The target, a bacterial PqqD family protein: MTDRREFIKTGLILGAGLMLLRGTPVWGVGRKEKTDGRKLLGSFPKRSPYFDSRPDGDGLVLVPLGGGEPVYRLNRVAGAIWEACDGRHNPKQIAEMLTRRFEVSEDVCLRDTLELLSVLYQEGLISL

The starting antibody Fv: VH: EVQLVQSGAEVKKPGESLKISCKGSGYTSANDVIGWVRQMPGKGLEWMGMIFMKTLKPYYSEKFKVQVTISADKSISTAYLQWSSLKASDTAMYYCARFDDNGRVFLAYWGQGTLVTVSS VL: DIVMTQTPLSLSVTPGQPASISCRSSQSLLVKEGKNLLHWYLQKPGQSPQLLIYEASNRASGVPDRFSGSGSGTDFTLKISRVEAEDVGVYYCMQGLVSGPTFGQGTKVEIK

The predicted pose of the binder on its target:
């Protein structure tokens, strides 16, 4: 059973933030090409139109176009970042929005936001 | 200009395997999403599924998820539709199509179609 | 699953006269961005489908202005103000919601 509150208490906002349903967790999986953090900082992340989000507890599940079942789960913090990916906010702005909602330092929040955005981009869930 | 060029018509027997292709040319992107649409003789259009060229992950409609395999080779901008064991009921025209460049969810570019005929 | 219902299924039109095709979806196609995810395609005899109208009312590039789309939510209409011989074929509506693309049954347009 996943403890949904653990991220807030430890000052880490993302733990198991993005989960691939029916497989190995996306976060912490071995080699994946990482997006350059400088490229991410200058971007305006936008959710892919090929995935819909639905509430699932305090987080979200992502359903692909034409597919019946969810394929990803986002925890509470990751879901907030996903919803902020509207193509109109850069990562610093997204992180600032998160510090208003969660007890986390701005430096930790930005670092974790960039890490999630990198993974979302690699999975094709956002565009920059 | 974006073009989708499909492999040629196929005449097959029941039980045979088949892999047809859809090659993108002109302006293509790693973010392309390629869909497949079936049209049975004298019938309308049916969505089969899609593949994300960036991640090579296919997503199927419920009707087709056990009937076909969708794959791609992004180094040559080519998507594939494949059967392990054809049935006579697979006789149809198969189109590939690409979604809009600006991420809007409509099929902006269509291949010319591949006619697959399966008969004994 | 979203059901797309077109009426009529067949339409015979005198050249130069208007034509109107209706498409009804079982669920609203209006999304929070104010867009209707309803698209129209024409498949001319022996050809691939071609996009005519996207997001209910926008003509695709190169589509003559005699084609227009309207509607919102669950009810949509494609109109051809003056049907020409090159407009024959089968017209399909398609919904683009995440639950899966679904085409209507098609409306065959012929010249009488």
């Amino acid at each position: 059973m996943t403890d949904r509150r653990e991220f807030i208490k430890t000052g880490l906002i993302l733990g198991a933030g993005l989960m691939l349903l029916r497989g190995t967790p996306v976060w912490g999986v071995g080699r994946k090409e990482k997006t350059d953090g400088r490229k991410l900082l200058g971007s305006f992340p936008k959710r892919s139109p090929y995935f819909d989000s639905r509430p699932d507890g305090d987080g979200l599940v992502l359903v692909p176009l034409g597919g019946g079942e969810p394929v990803y789960r986002l925890n509470r913090v990751a879901g907030a970042i996903w919803e902020a990916c509207d193509g109109r906010h850069n990562p610093k702005q997204i992180a600032e929005m998160l510090t208003r909602r969660f007890e986390v330092s701005e430096d930790v929040c930005l670092r974790d936001t960039l890490e999630l955005l990198s993974v979302l981009y690699q999975e094709g869930l956002i565009s920059l | 200009e974006v073009q989708l060029v499909q492999s040629g018509a196929e005449v097959k027997k029941p039980g045979e395997s088949l892999k047809i292709s859809c090659k993108g040319s002109g302006y293509t992107s790693a973010n392309d999403v390629i869909g497949w649409v079936r049209q049975m003789p004298g019938k309308g259009l049916e969505w089969m599924g899609m593949i994300f060229m960036k991640t090579l992950k296919p997503y199927y409609s419920e009707k087709f998820k056990v009937q076909v395999t969708i794959s791609a080779d992004k180094s040559i901008s080519t998507a594939y539709l494949q059967w392990s064991s054809l049935k006579a009921s697979d006789t149809a025209m198969y189109y590939c199509a690409r979604f809009d460049d600006n991420g809007r969810v409509f099929l902006a570019y269509w291949g010319q179609g591949t006619l697959v005929t399966v008969s004994s | 699953d979203i059901v797309m219902t077109q009426t009529p299924l067949s339409l015979s039109v005198t050249p130069g006269q208007p034509a109107s095709i209706s498409c009804r979806s079982s669920q609203s196609l209006l999304v929070k961005e104010g867009k209707n995810l309803l698209h129209w395609y024409l498949q001319k005899p022996g050809q691939s489908p071609q996009l005519l109208i996207y997001e209910a009312s926008n003509r695709a590039s190169g589509v003559p202005d005699r084609f227009s789309g309207s509607g919102s939510g669950t009810d949509f209409t494609l109109k051809i103000s003056r049907v020409e011989a090159e407009d024959v074929g089968v017209y399909y509506c398609m919904q683009g919601l995440v639950s899966g693309p679904t085409f209507g049954q098609g409306t065959k347009v012929e010249i009488k």

HC and LC mark the binder's heavy and light chains, each numbered sequentially, and residues without a prefix are the target's. The site took in one loop carrying Pro49 and Tyr50, another running from Leu65 to Gly68, strand residues including Phe51 and Tyr72, and a helical stretch from Tyr121 to Glu123. Every structure and outcome here was computed, and nothing was measured. Each variant was compared with the template it was made from, the best design up to that point.

The first variant was HC V105L + LC P101I. HC Val105, in CDR-H3, lay against Pro49, Tyr50 and Leu65, while LC Pro101, in CDR-L3, also met Leu65. Computed binding went up, and this became the template. The leucine kept the same partners, the isoleucine added Gly66, and framework HC Trp47 reached Gly66 too. Larger aliphatic side chains probably filled the space around Leu65 better, though neither swap was tested alone.

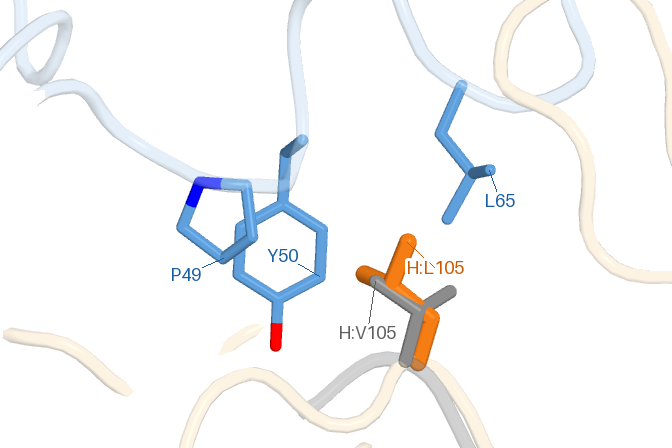
HC V105L beside Pro49, Tyr50 and Leu65, with the old side chain gray, the new one orange and target residues blue. Throughout, dashed lines are the polar contacts of just the one model drawn; a bond that most other predictions lack is treated as absent in the text.

HC F99L + LC I101V changed a CDR-H3 ring resting on Tyr50 and Leu65, along with the isoleucine on Leu65 and Gly66. It came out far behind in the prediction. The binder could not be placed reliably, so there were no new contacts to read. Both swaps removed bulk and may have left the interface underfilled.

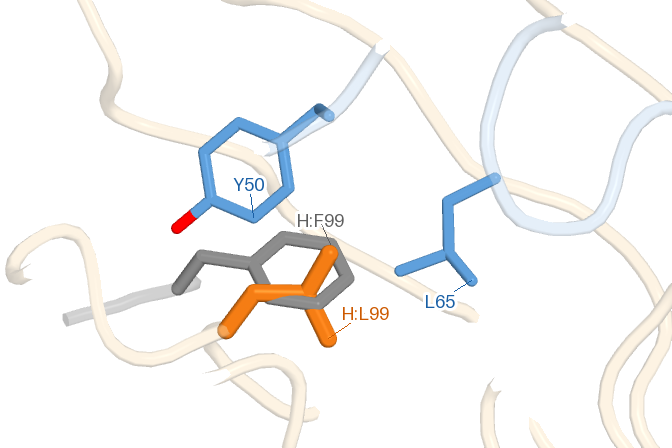
HC F99L, shown with Tyr50 and Leu65.

LC L97S replaced a CDR-L3 leucine that only grazed Leu65 and Gly66. Computed binding stayed about level, and the template was kept. The serine still brushed Leu65, while HC Trp47 and LC Ile101 came off Gly66. The leucine side chain apparently contributed little.

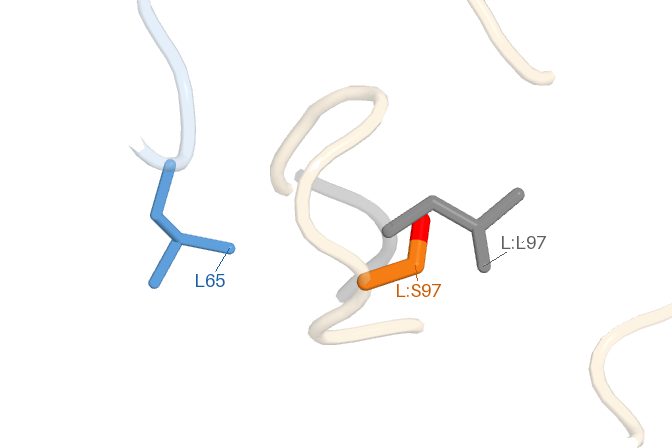
LC L97S next to Leu65.

HC F99N put a small amide in place of the ring on Tyr50 and Leu65. The modelled interaction got much weaker, with no dependable pose. As a lone swap, it suggested that this position needed a large, mostly nonpolar side chain.

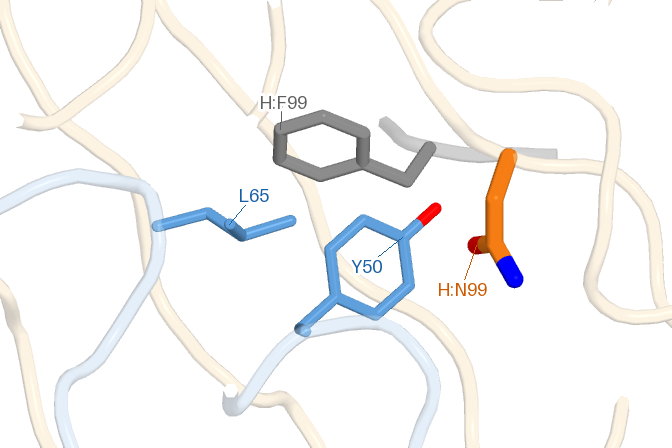
HC F99N, with Tyr50 and Leu65 drawn.

HC K54N + LC S99N altered two residues in light contact, the CDR-H2 lysine with Tyr121 and Gln122, and the CDR-L3 serine with Arg54, Gly67 and Gly68. Computed binding went down. HC Asn54 skimmed Gly124, and LC Asn99 skimmed Arg54, Val63 and Gly68. LC Val98 lost Leu65 and LC Ile101 lost Gly66, so the cost may have come from unsettling CDR-L3.

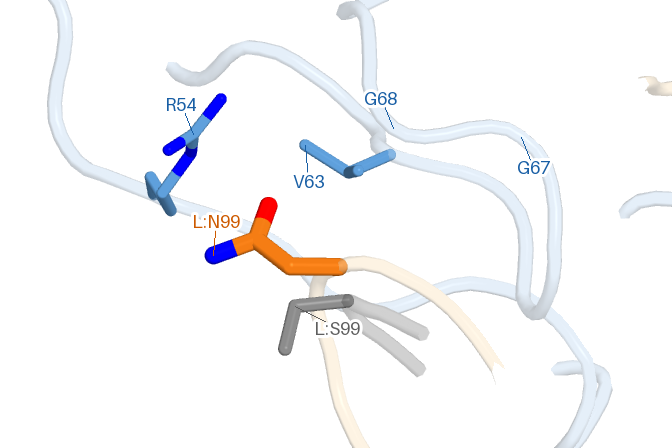
LC S99N among Arg54, Val63, Gly67 and Gly68.

LC G96V added a side chain where a CDR-L3 glycine had scarcely reached Leu65. The variant came out ahead in the prediction and became the template. The valine sat against Leu65, although HC Trp47 left Gly66. Burying more of the target's leucine was the likely gain.

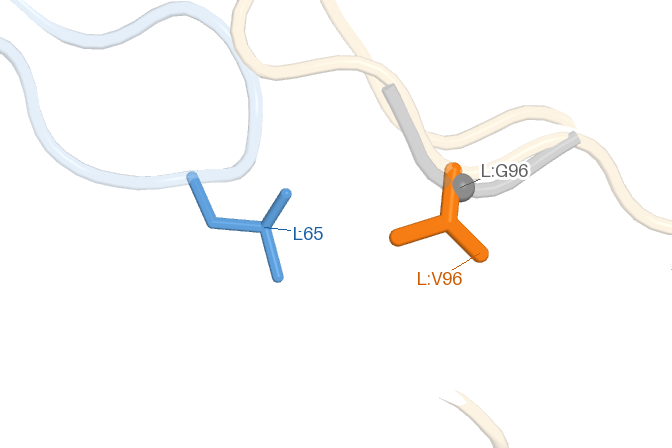
LC G96V at Leu65, with the old binder laid onto the new pose.

In HC K54L + LC L97S, the outgoing lysine had been lying on Gln122 and Gly124, and the outgoing leucine grazing Leu65 and Gly66. The modelled interaction was essentially unchanged, so neither swap was kept. LC Ser97 made a backbone-to-backbone hydrogen bond with Gly66, but HC Leu54 only brushed Tyr121 and Gly124, and LC Ile101 lost Leu65. Gains and losses may have cancelled.

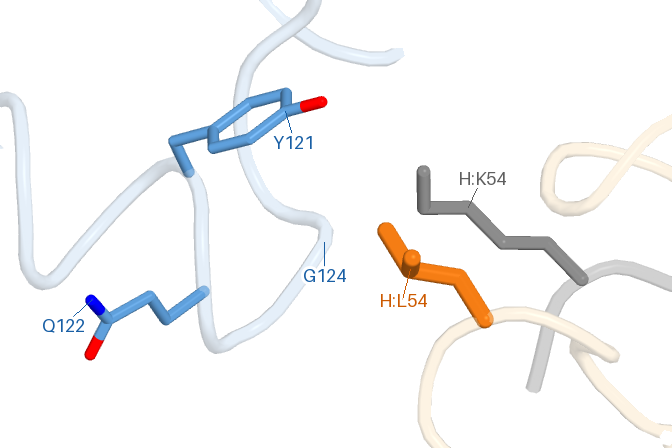
HC K54L near Tyr121, Gln122 and Gly124.

HC K57R exchanged a CDR-H2 lysine that hydrogen-bonded to Tyr72 and formed a salt bridge with Glu123. Computed binding held about steady, and the template stood. Arginine preserved both interactions and also leaned on Leu20. Either positive side chain seemed able to do the job.

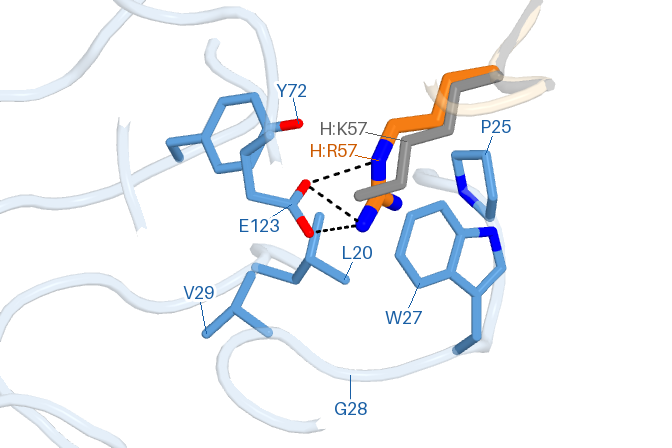
HC K57R with Leu20, Tyr72 and Glu123, the old binder superposed on the new pose.

HC F99Y + LC L97S added a hydroxyl to the ring on Tyr50 and Leu65, and replaced the leucine at the fringe of Leu65 and Gly66. The modelled interaction got stronger, and both swaps entered the template. HC Tyr99 kept Tyr50 but gave up Leu65, while the LC Ser97 backbone hydrogen-bonded to that of Gly66. HC Met50 gained Tyr50, and HC Trp47 returned to Gly66. Both target loops may have seated more snugly. The serine had been neutral alone, but on an earlier template, so the credit stayed with the pair.

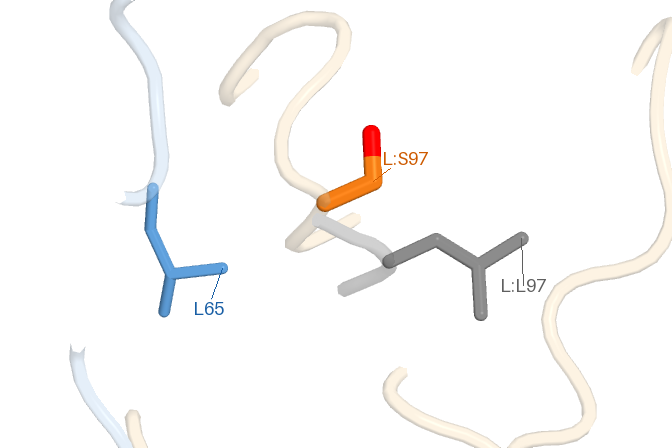
LC L97S, shown beside Leu65.

HC F52M put a flexible side chain where a CDR-H2 ring met Tyr50 and Phe51. It came out about even in the prediction and was not carried forward. Methionine touched the same residues, suggesting that nonpolar bulk mattered more here than aromaticity.

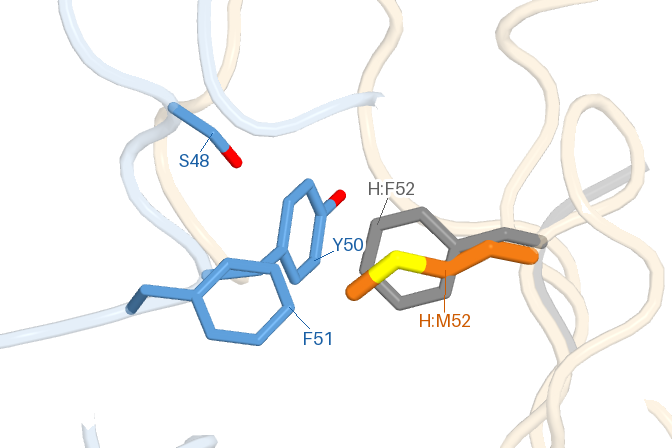
HC F52M alongside Ser48, Tyr50 and Phe51.

LC I101G removed the side chain lying on Leu65 and Gly66. Computed binding went down sharply. Glycine held no consistent contact with the target, and LC Val96 lost Leu65 as well. The isoleucine probably both covered the target loop and supported its own neighbours.

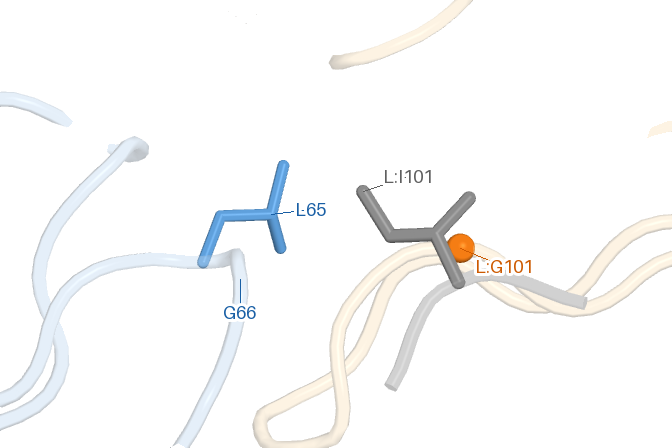
LC I101G, with Leu65 and Gly66.

HC F52Y + LC G100D changed the ring on Tyr50 and Phe51 and a CDR-L3 glycine just within reach of Gly66. The modelled interaction got far weaker. HC Tyr52 left both aromatics to lie against Gly124 and hydrogen-bond to its backbone, while LC Asp100 still only grazed Gly66. Lost aromatic packing was a plausible cause, though the new charge could also have contributed.

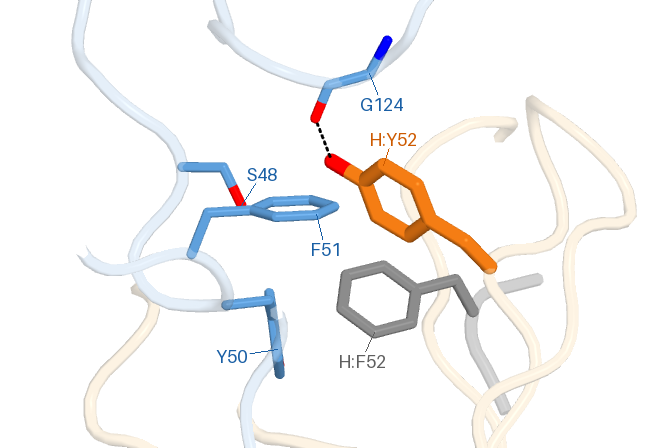
HC F52Y with Ser48, Tyr50, Phe51 and Gly124.

HC F52Y was then made alone, at the same contact with Tyr50 and Phe51. It came out far behind in the prediction, so the aspartate was not needed for a large drop. This time the tyrosine kept both partners and added a hydrogen bond to the Tyr50 backbone. Those contacts did not explain the loss. Since methionine had been tolerated, the hydroxyl may have been costly to bury or fit.

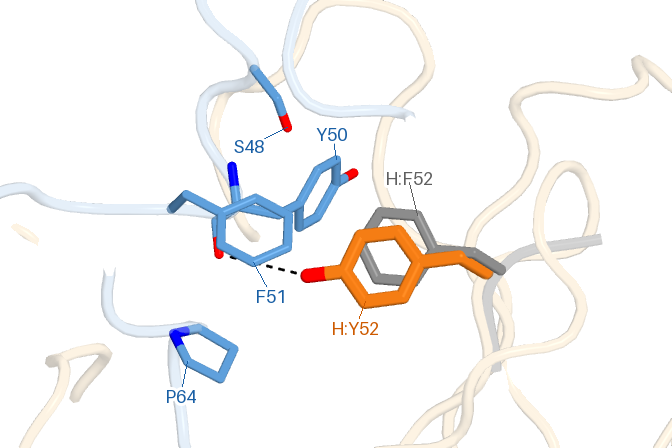
HC F52Y with Ser48, Tyr50, Phe51 and Pro64.

HC K57R came up again on the newer template, where the lysine still engaged Tyr72 and Glu123. Computed binding hardly moved, and the lysine stayed. Arginine again held both partners and reached Leu20, and HC Lys54 gained a hydrogen bond to the Tyr121 backbone. The extra contacts apparently added little to the existing charge pair.

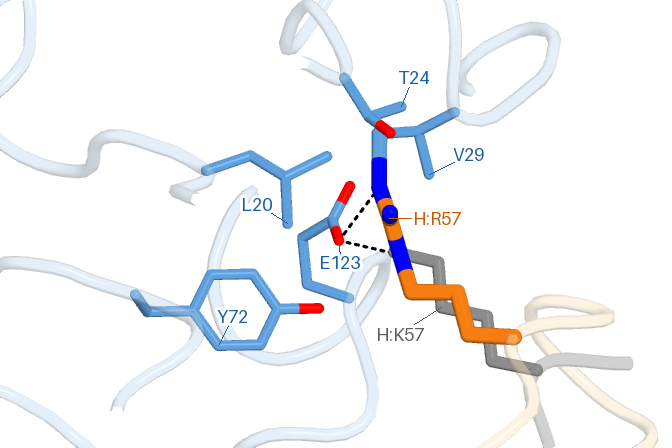
HC K57R near Leu20, Tyr72 and Glu123.

HC L105K + LC S97R put positive charges in place of the leucine on Pro49, Tyr50 and Leu65 and the serine bonded to Gly66. Computed binding went down steeply. The binder shifted, HC Lys105 found no stable partner, and LC Arg97 merely brushed Asp52 and Leu65, without the Gly66 bond. HC Met50 moved from Tyr50 to Pro64, and LC Val98 lost Leu65. A charge in the nonpolar centre was a likely problem, but the swaps were not separated.

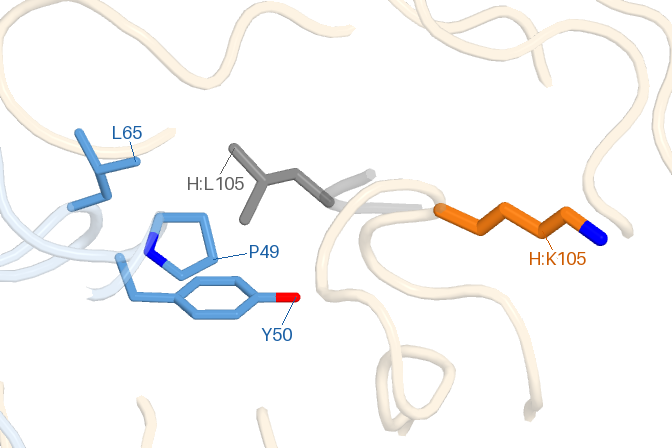
HC L105K, shown with Pro49, Tyr50 and Leu65.

HC T55K + HC Y99L replaced a CDR-H2 threonine resting on Glu123 and the tyrosine on Tyr50. The modelled interaction got much weaker, and no trustworthy pose emerged. The lysine's part was unknown, but every variant lacking a ring at HC 99 had ended this way.

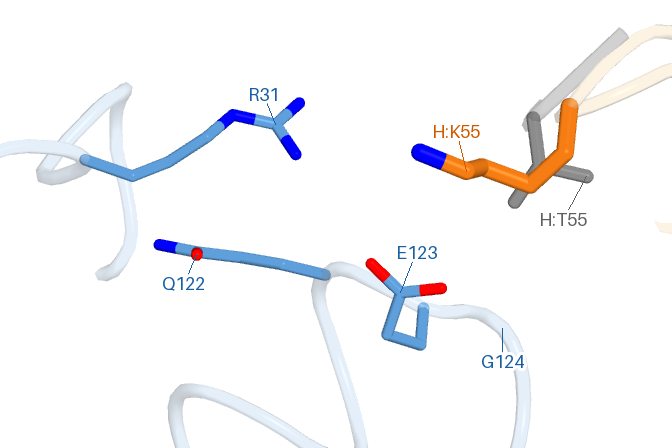
HC T55K, with Arg31, Gln122, Glu123 and Gly124.

The best design overall was HC V105L + HC F99Y + LC G96V + LC L97S + LC P101I. It came out far ahead of the start in the prediction, with a confidently modelled interface.

Its sequence: VH: EVQLVQSGAEVKKPGESLKISCKGSGYTSANDVIGWVRQMPGKGLEWMGMIFMKTLKPYYSEKFKVQVTISADKSISTAYLQWSSLKASDTAMYYCARYDDNGRLFLAYWGQGTLVTVSS VL: DIVMTQTPLSLSVTPGQPASISCRSSQSLLVKEGKNLLHWYLQKPGQSPQLLIYEASNRASGVPDRFSGSGSGTDFTLKISRVEAEDVGVYYCMQVSVSGITFGQGTKVEIK

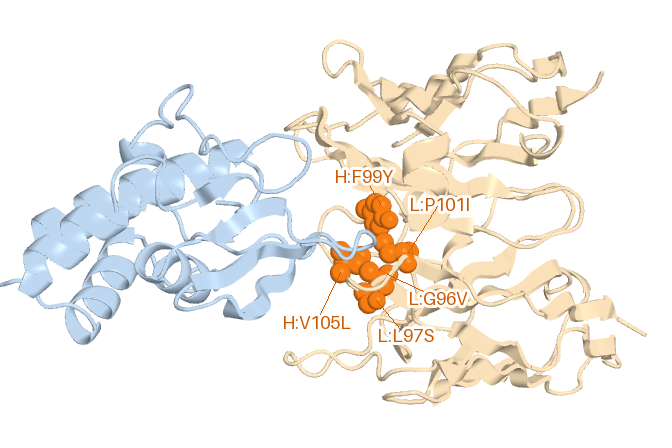
The whole final complex, with the target pale blue, the binder pale orange and side chains that differ from the start as orange spheres.

The predictions favored a binder that enclosed Tyr50 and Leu65 in nonpolar side chains. That meant an aromatic ring at HC 99, phenylalanine or methionine at HC 52, and aliphatic bulk from HC Leu105, LC Val96 and LC Ile101. Around this centre, the best model had HC Tyr59 on Phe51, Pro64 and Val71, and a backbone hydrogen bond from LC Ser97 to Gly66. Either lysine or arginine served at HC 57, facing Tyr72 and Glu123.

The predictions disfavored losing the ring at HC 99, adding a hydroxyl at HC 52 and stripping LC 101 to glycine. Positive charges at HC 105 and LC 97 also fared badly, as to a lesser degree did asparagines at HC 54 and LC 99, though each was seen only as a pair.